The target is the transcription termination/antitermination protein NusG from the Terrabacteria group.

Target sequence: MSKKWYIVQTYSGQENSVKDDLEHRIESMGFQDKILQILSPDEEYEEEKKDGKKVIKQRKMFPGYVFVEMEVDKEVDERAWFMVRNTPKVTGFLGSSGNGTKPNPVPQSEMNEILLRIGKMEKPSFEFNVGDKVLITTGSWRDTIASISAINPEKEMVTVLVEMFGRLTPLELNFSEVKKIEA

Starting binder sequence: SSFERIEARLRELAETISHRDLLAYLRIYDVIAELRARDPDRRAEARELRRFIRQMRREARRAMRRAAQ

Folding the sequences together gives this model.
Amino acid sequence: MSKKWYIVQTYSGQENSVKDDLEHRIESMGFQDKILQILSPDEEYEEEKKDGKKVIKQRKMFPGYVFVEMEVDKEVDERAWFMVRNTPKVTGFLGSSGNGTKPNPVPQSEMNEILLRIGKMEKPSFEFNVGDKVLITTGSWRDTIASISAINPEKEMVTVLVEMFGRLTPLELNFSEVKKIEA
Amino acid sequence: SSFERIEARLRELAETISHRDLLAYLRIYDVIAELRARDPDRRAEARELRRFIRQMRREARRAMRRAAQ
Repeated sequence: MSKKWYIVQTYSGQENSVKDDLEHRIESMGFQDKILQILSPDEEYEEEKKDGKKVIKQRKMFPGYVFVEMEVDKEVDERAWFMVRNTPKVTGFLGSSGNGTKPNPVPQSEMNEILLRIGKMEKPSFEFNVGDKVLITTGSWRDTIASISAINPEKEMVTVLVEMFGRLTPLELNFSEVKKIEA
Repeated sequence: SSFERIEARLRELAETISHRDLLAYLRIYDVIAELRARDPDRRAEARELRRFIRQMRREARRAMRRAAQ
């Protein structure tokens, strides 16, 4: 089973209504195994009033858009796709307006950064194994792919091997400083 | 690198989808750049991504204006 994220266009201001309608239609038409998640992310911001008081307000992170995670065998299930497109106030899938009819997915790695940003998600808890490939996300080795050579679960540290001038150099990193790679 | 992957993907999208749709996709990477900018260790990569997004946005808007003439 493969899952992909797509962007659904709506009229601005209608994102919550579309999300609610989609959730209802998924349930009533039995699309729970085809449409897995629907997100209309908000972000919080502080606004300082004239009297110096601060209030927390909400705004849409992506006005006019809703994210939909769909199950994909070879391509999006046509019945599920049609149902989404026919939901009131939906104007279509982003990226399906050109010569192709298929929507353009958002890569999972980018969606994960958005999912983390919506602020209330737990930090990823990774189960690392020696030999796993990881992406280094901080420091001078940022964006380097390296193999795990040692793991200290109690201190939440991994040792990775990075290549420099043909030598493998051990580098000790926190779990939060690496990202496991699918492979 | 992460930036090189994003750059390659956005350049490919610019050739395969409408400029309006590309502008919408660029908003996703605006959010990613903002998240990276909050991390002191990722500020340089956030600046690099923001610069590229601004370039892509300007190119898309210019192309849309020329098509409208």

Every structure and every binding outcome described here was computed, and none was measured.

## Round 1: R5V/S18K/R43E

In the starting binder, R5 on helix 1 formed a salt bridge with target E110, loop residue S18 grazed target S97, and R43 on helix 3 had no lasting contact. The triple substitution was predicted to diminish binding sharply, and the starting sequence remained the working design.

The variant could not be placed reliably on the target. Valine cannot pair with a carboxylate, so the loss of the R5 salt bridge is a plausible cause, although the other substitutions may have contributed.

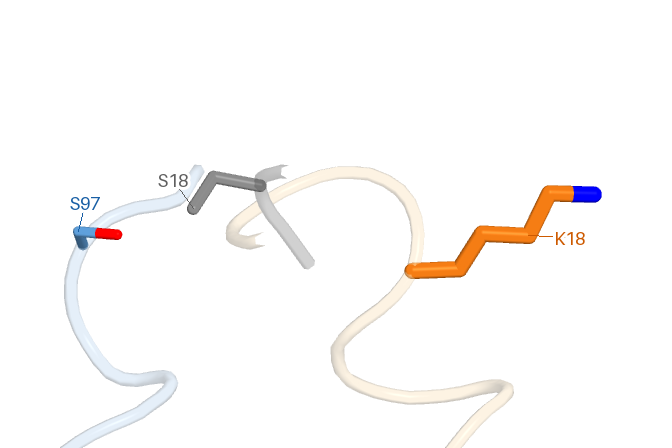
S18K near target S97, with the variant laid onto the earlier design's pose; in close-ups the old side chain is gray, the new one orange and target residues blue. In every panel, a dashed line is a polar contact in that particular model; a bond that most other predictions lack is treated as absent in the text.

## Round 2: R38M/R42Q

Binder R38 on helix 2 sat near the like charge of target R117, while R42 in the following loop brushed target E113. The variant underperformed in silico and was dropped.

M38 made no persistent contact, and Q42 hydrogen-bonded to target R117. Binder D21 and Y25 lost their packing against target L94 and N104, respectively. Any relief of repulsion may have been outweighed by this loosening, or by losing a positive charge near target E113.

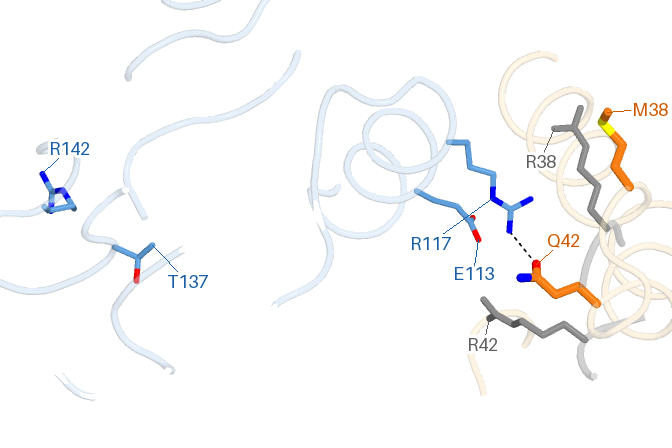
R42Q and R38M, with target E113, R117, T137 and R142.

## Round 3: E45Q

Binder E45 on helix 3 did not consistently touch the target. Replacing it with glutamine left predicted affinity about the same, and the working design stood.

Q45 was equally detached, though the pose shifted and binder Y25 stopped packing against target N104. The charge at this position seemed to matter little.

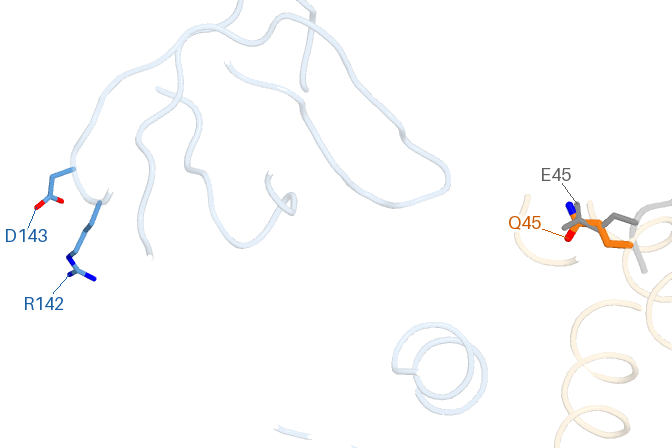
E45Q, with target R142 and D143.

## Round 4: I6V/Y25L

Binder I6 on helix 1 lightly touched target E110. Y25 on helix 2 lay against target I7, L94 and N104 and hydrogen-bonded to the N104 backbone. By the score, the variant was level with the working design, and it was not adopted.

V6 still grazed target E110. L25 retained only target L94, which binder A24 no longer packed against. The tyrosine's hydrogen bond appeared dispensable here, perhaps because leucine still covered the hydrophobic L94 side chain.

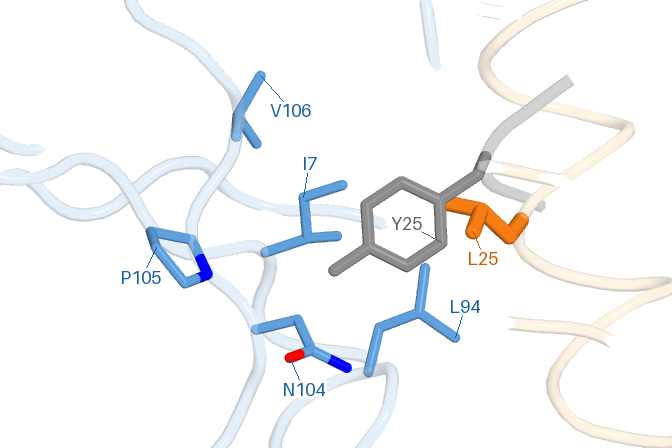
Y25L, with target I7, L94, N104, P105 and V106.

## Round 5: S2N

Binder S2, at the start of helix 1, had no regular partner on the target. The asparagine variant outperformed the starting sequence in silico and became the working design.

N2 only skimmed target E110, while binder I32 gained packing against target I114. Binder D21 lost its hydrogen bond to the target G95 backbone, and Y25 lost its hold on target N104. A small resettling that favored hydrophobic contact may have helped, but N2's own contact did not explain the gain.

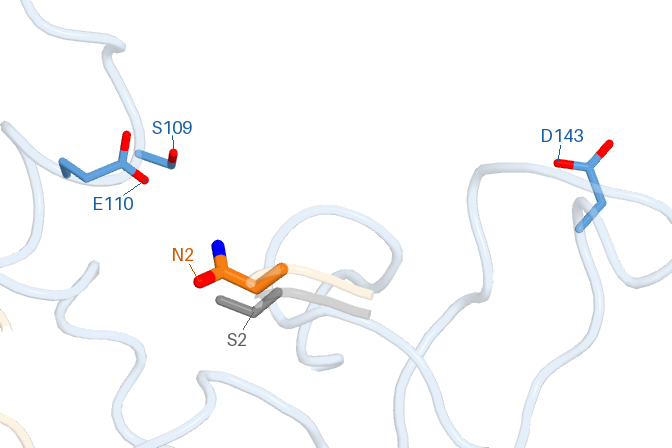
S2N, with target S109, E110 and D143.

## Round 6: R5K/D21S/Y25A

Binder R5 now hydrogen-bonded to target S109 as well as pairing with E110. On helix 2, D21 rested against target G95 and hydrogen-bonded to S97, while Y25 covered target L94 and bonded to the P105 backbone. Predicted affinity was far lower after the substitutions, which were discarded.

No dependable pose emerged. Lysine keeps the charge but lacks arginine's broad hydrogen-bonding group, serine drops the carboxylate, and alanine offers little of the bulk that leucine had preserved in round 4. Weakening these anchors together probably cost too much, though their shares could not be separated.

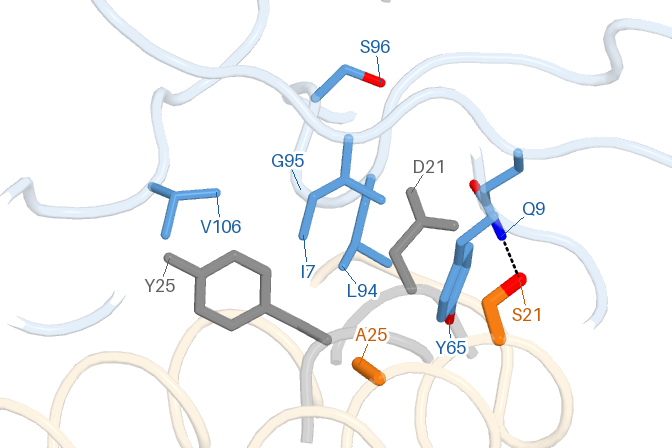
Y25A and D21S, with target I7, Q9, Y65, L94, G95, S96 and V106.

## Round 7: F3L

Binder F3 on helix 1 made no sustained contact with the target. The leucine variant was inferior by the score, so phenylalanine stayed.

L3 also stayed clear of the target. Binder R27 gained a hydrogen bond to target Y65, but I28 lost target F67, and I32 lost target E113 and I114. The effect was presumably indirect: the phenylalanine may help the binder hold helix 2 in position.

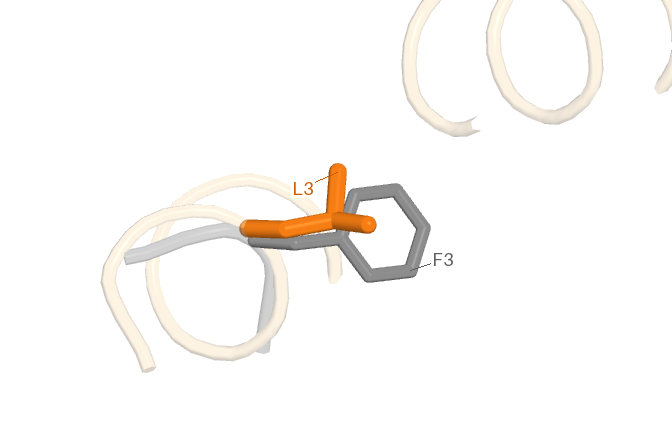
F3L, with the old binder laid onto the new pose and no target residue close enough to be drawn.

## Round 8: Y29N/R42K

Binder Y29 on helix 2 both packed against and hydrogen-bonded to target E110, and loop residue R42 formed a salt bridge with target E113. The pair of substitutions was expected to reduce affinity and was not kept.

N29 scarcely reached target E110, whereas K42 kept the E113 bridge and added one to target E156. Contacts were reshuffled elsewhere, with binder L13 and D21 losing their packing against target N104 and G95. Shortening residue 29 seemed the likelier cause, although it was not tested alone.

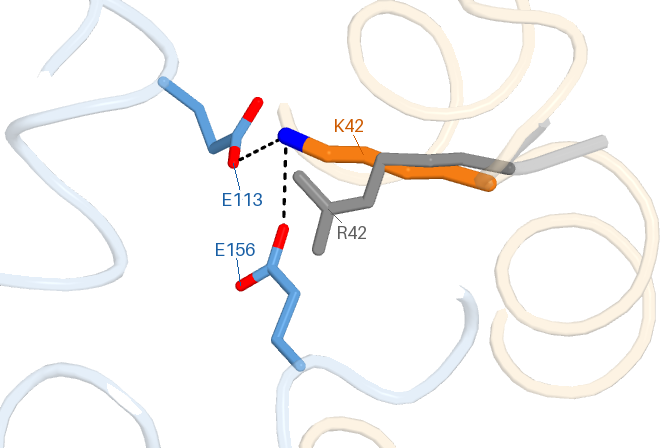
R42K with target E113 and E156, the old binder laid onto the new pose.

## Round 9: I6L/L13N

Both positions lie on binder helix 1, where I6 packed against target E110 and L13 against target N104. The variant underperformed by a wide margin in silico, leaving the working design unchanged.

Its placement on the target was too uncertain to assign contacts. Asparagine is polar and a poor helix former, so it may have unsettled helix 1. The altered branching at position 6 could also have played a part.

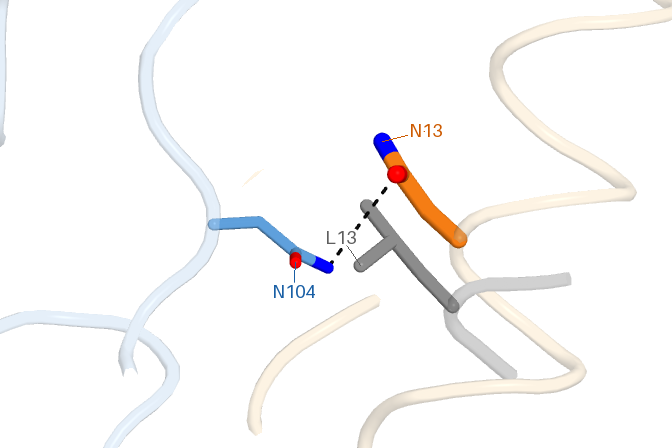
L13N, with target N104.

## Round 10: L13A/A24G

Binder L13 leaned on target N104. A24 on helix 2 touched target L94 and hydrogen-bonded through its backbone to target Y65. Together the substitutions were predicted to boost binding, and both entered the working design.

A13 and G24 made only glancing contact with those partners. Binder Y25 traded its hydrogen bond to the target P105 backbone for one to the L94 backbone and settled against G95. Binder N2 bonded to target E110, while R5 lost its links to target S109 and E110. Smaller side chains may have let the binder sit differently against the target loop. Alanine, unlike the asparagine of round 9, also favors a helix.

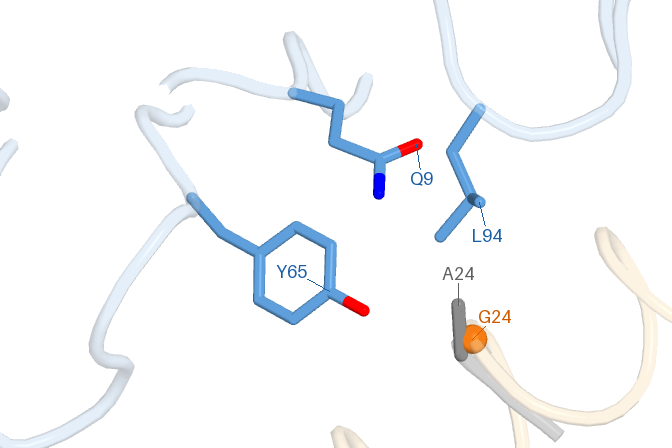
A24G, with target Q9, Y65 and L94.

## Round 11: R9F/R27E

Binder R9 on helix 1 lay against target P107 and formed a salt bridge with E110. R27 on helix 2 hydrogen-bonded to target Y65. Predicted affinity was higher with the two substitutions, and they were carried forward.

F9 kept the contact with target P107, a pairing that suits an aromatic ring. E27 both bonded to and packed against target Y65. Binder R5 recovered target S109 and E110 as N2 let go of E110, and D21 bonded to the target S96 backbone. Removing a neighboring arginine may have freed E110 for R5, but neither substitution was isolated.

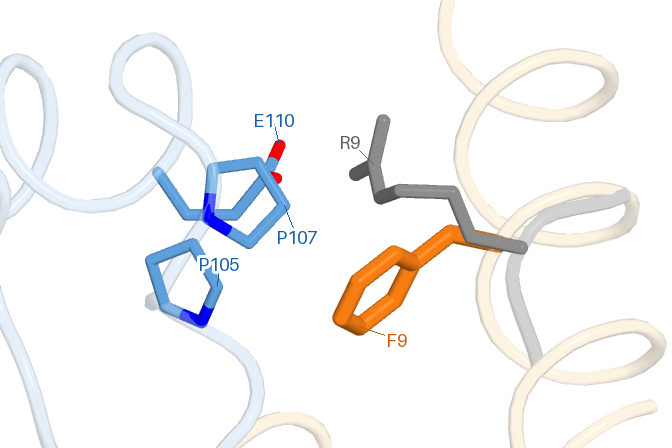
R9F, with target P105, P107 and E110.

## Round 12: R20Q/L35I/R38E

All three positions lie on binder helix 2. R20 had no stable contact, and L35 packed against target M61 and R117, with a backbone hydrogen bond to the latter. R38 paired with target E43 but sat near the positive charges of target R59 and R117. The variant was superior by the score and became the working design.

Q20 remained free. I35 packed against target M61, I114 and R117, and E38 lay along R117 and formed a salt bridge with it. Binder V31, I32 and N2 gained contacts with target M61, E113 and S109, respectively. Fuller hydrophobic packing and the change from repulsion to attraction at R117 probably shared the credit.

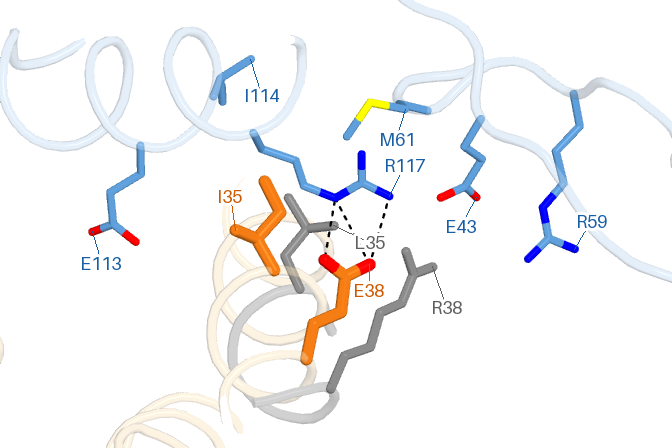
L35I and R38E, with target E43, R59, M61, E113, I114 and R117.

## Round 13: E27R/E38A

Binder E27 packed against and hydrogen-bonded to target Y65, and E38 held the salt bridge with target R117. The substitutions were expected to leave affinity essentially unchanged and were not retained.

R27 kept both interactions with target Y65 and added a hydrogen bond to the P63 backbone. A38 lost touch with the target, and binder I35 lost target M61. Either the gains offset the losses or the R117 salt bridge contributed little. Target Y65 appeared to accept either charge.

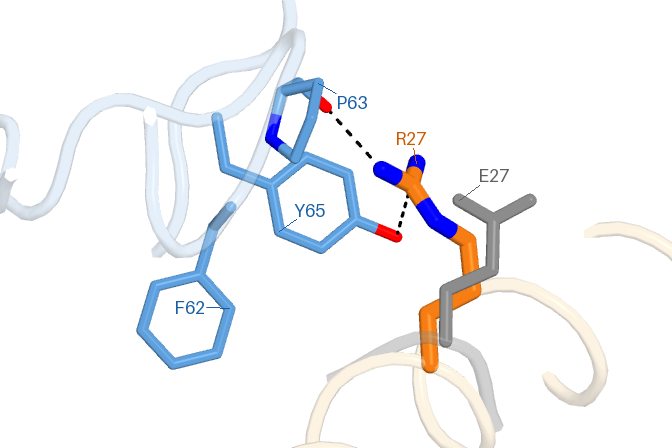
E27R, with target F62, P63 and Y65.

## Round 14: N2S/F9R/I17V

Binder N2 hydrogen-bonded to target S109, F9 rested on target P107, and loop residue I17 touched target G95. The variant performed about equally in silico, so the working design stood.

S2 and V17 only grazed target E113 and G95, respectively. R9 kept target P107 and regained the E110 salt bridge, while binder R5 lost target S109 and E110. The two arginines seemed able to stand in for each other at E110, which may explain why little changed.

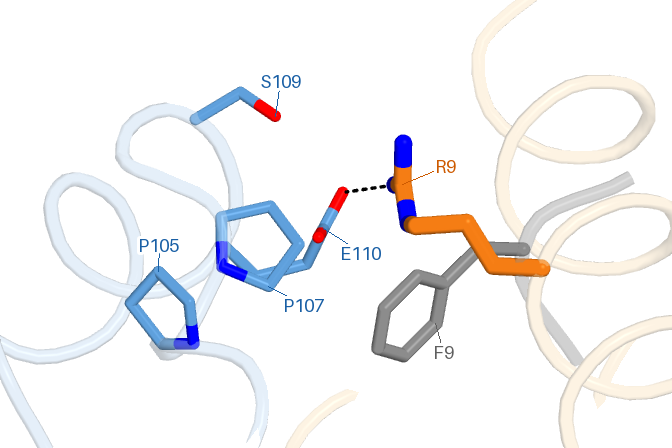
F9R, with target P105, P107, S109 and E110.

## Round 15: F9Y/D21E/I35L

Binder F9 lay on target P107, and I35 against target M61, I114 and R117. D21 packed against target L94 and G95 and bonded to the G95 backbone. These conservative substitutions were predicted to diminish binding and were set aside.

Y9 added a hydrogen bond to the target P105 backbone, and L35 kept the same partners. E21 reached the target S96 backbone as well as G95 but lost L94. Binder N2 lost its bond to target S109, and I32 and E38 stopped packing against target E113 and R117. The new hydrogen bonds apparently did not repay the looser fit, though no single substitution could be blamed.

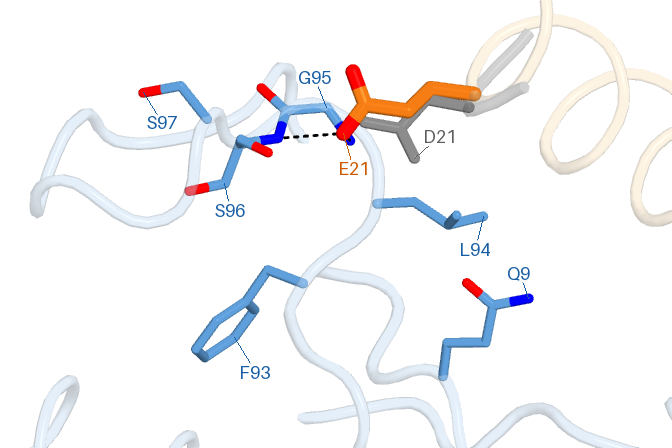
D21E, with target Q9, F93, L94, G95, S96 and S97.

## The final design and what the target favors

The best design was that of round 12, carrying S2N/R9F/L13A/R20Q/A24G/R27E/L35I/R38E. Its modelled interface was confident, and its predicted affinity was far higher than that of the start.

Final binder sequence: SNFERIEAFLREAAETISHQDLLGYLEIYDVIAEIRAEDPDRRAEARELRRFIRQMRREARRAMRRAAQ

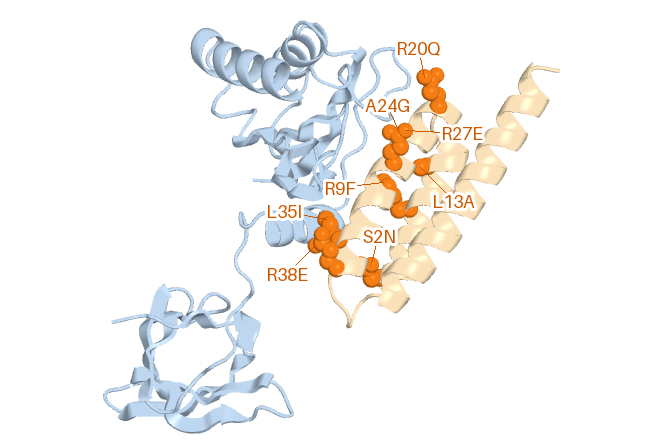
The final complex, with the target pale blue, the binder pale orange and side chains that differ from the start as orange spheres.

The predictions favored a hydrophobic face on binder helix 2. I28 met target I7, F62, Y65 and F67, V31 met target M61 and F62, and I32 and I35 covered target I114. Position 25 suited a bulky residue, tyrosine or leucine, against target L94, with the short acid D21 beside target G95. Small residues at binder positions 13 and 24 were favored as a pair.

Around this core, the models preferred complementary polar groups: binder N2 and R5 at target S109, R5 and Y29 at target E110, and R36 and R42 at target E113. Binder position 9 took phenylalanine or arginine over target P107, and position 27 took glutamate or arginine at target Y65. Near target R117, glutamate or alanine at binder position 38 appeared preferable to arginine.

The predictions argued against replacing binder F3 with leucine, despite its lack of target contact. They also disfavored variants that replaced R5, D21 or R42, shortened Y29, or put alanine at 25 or asparagine at 13, although each of those changes came with others. Added hydrogen bonds or salt bridges did not raise predicted affinity on their own account when the surrounding packing loosened.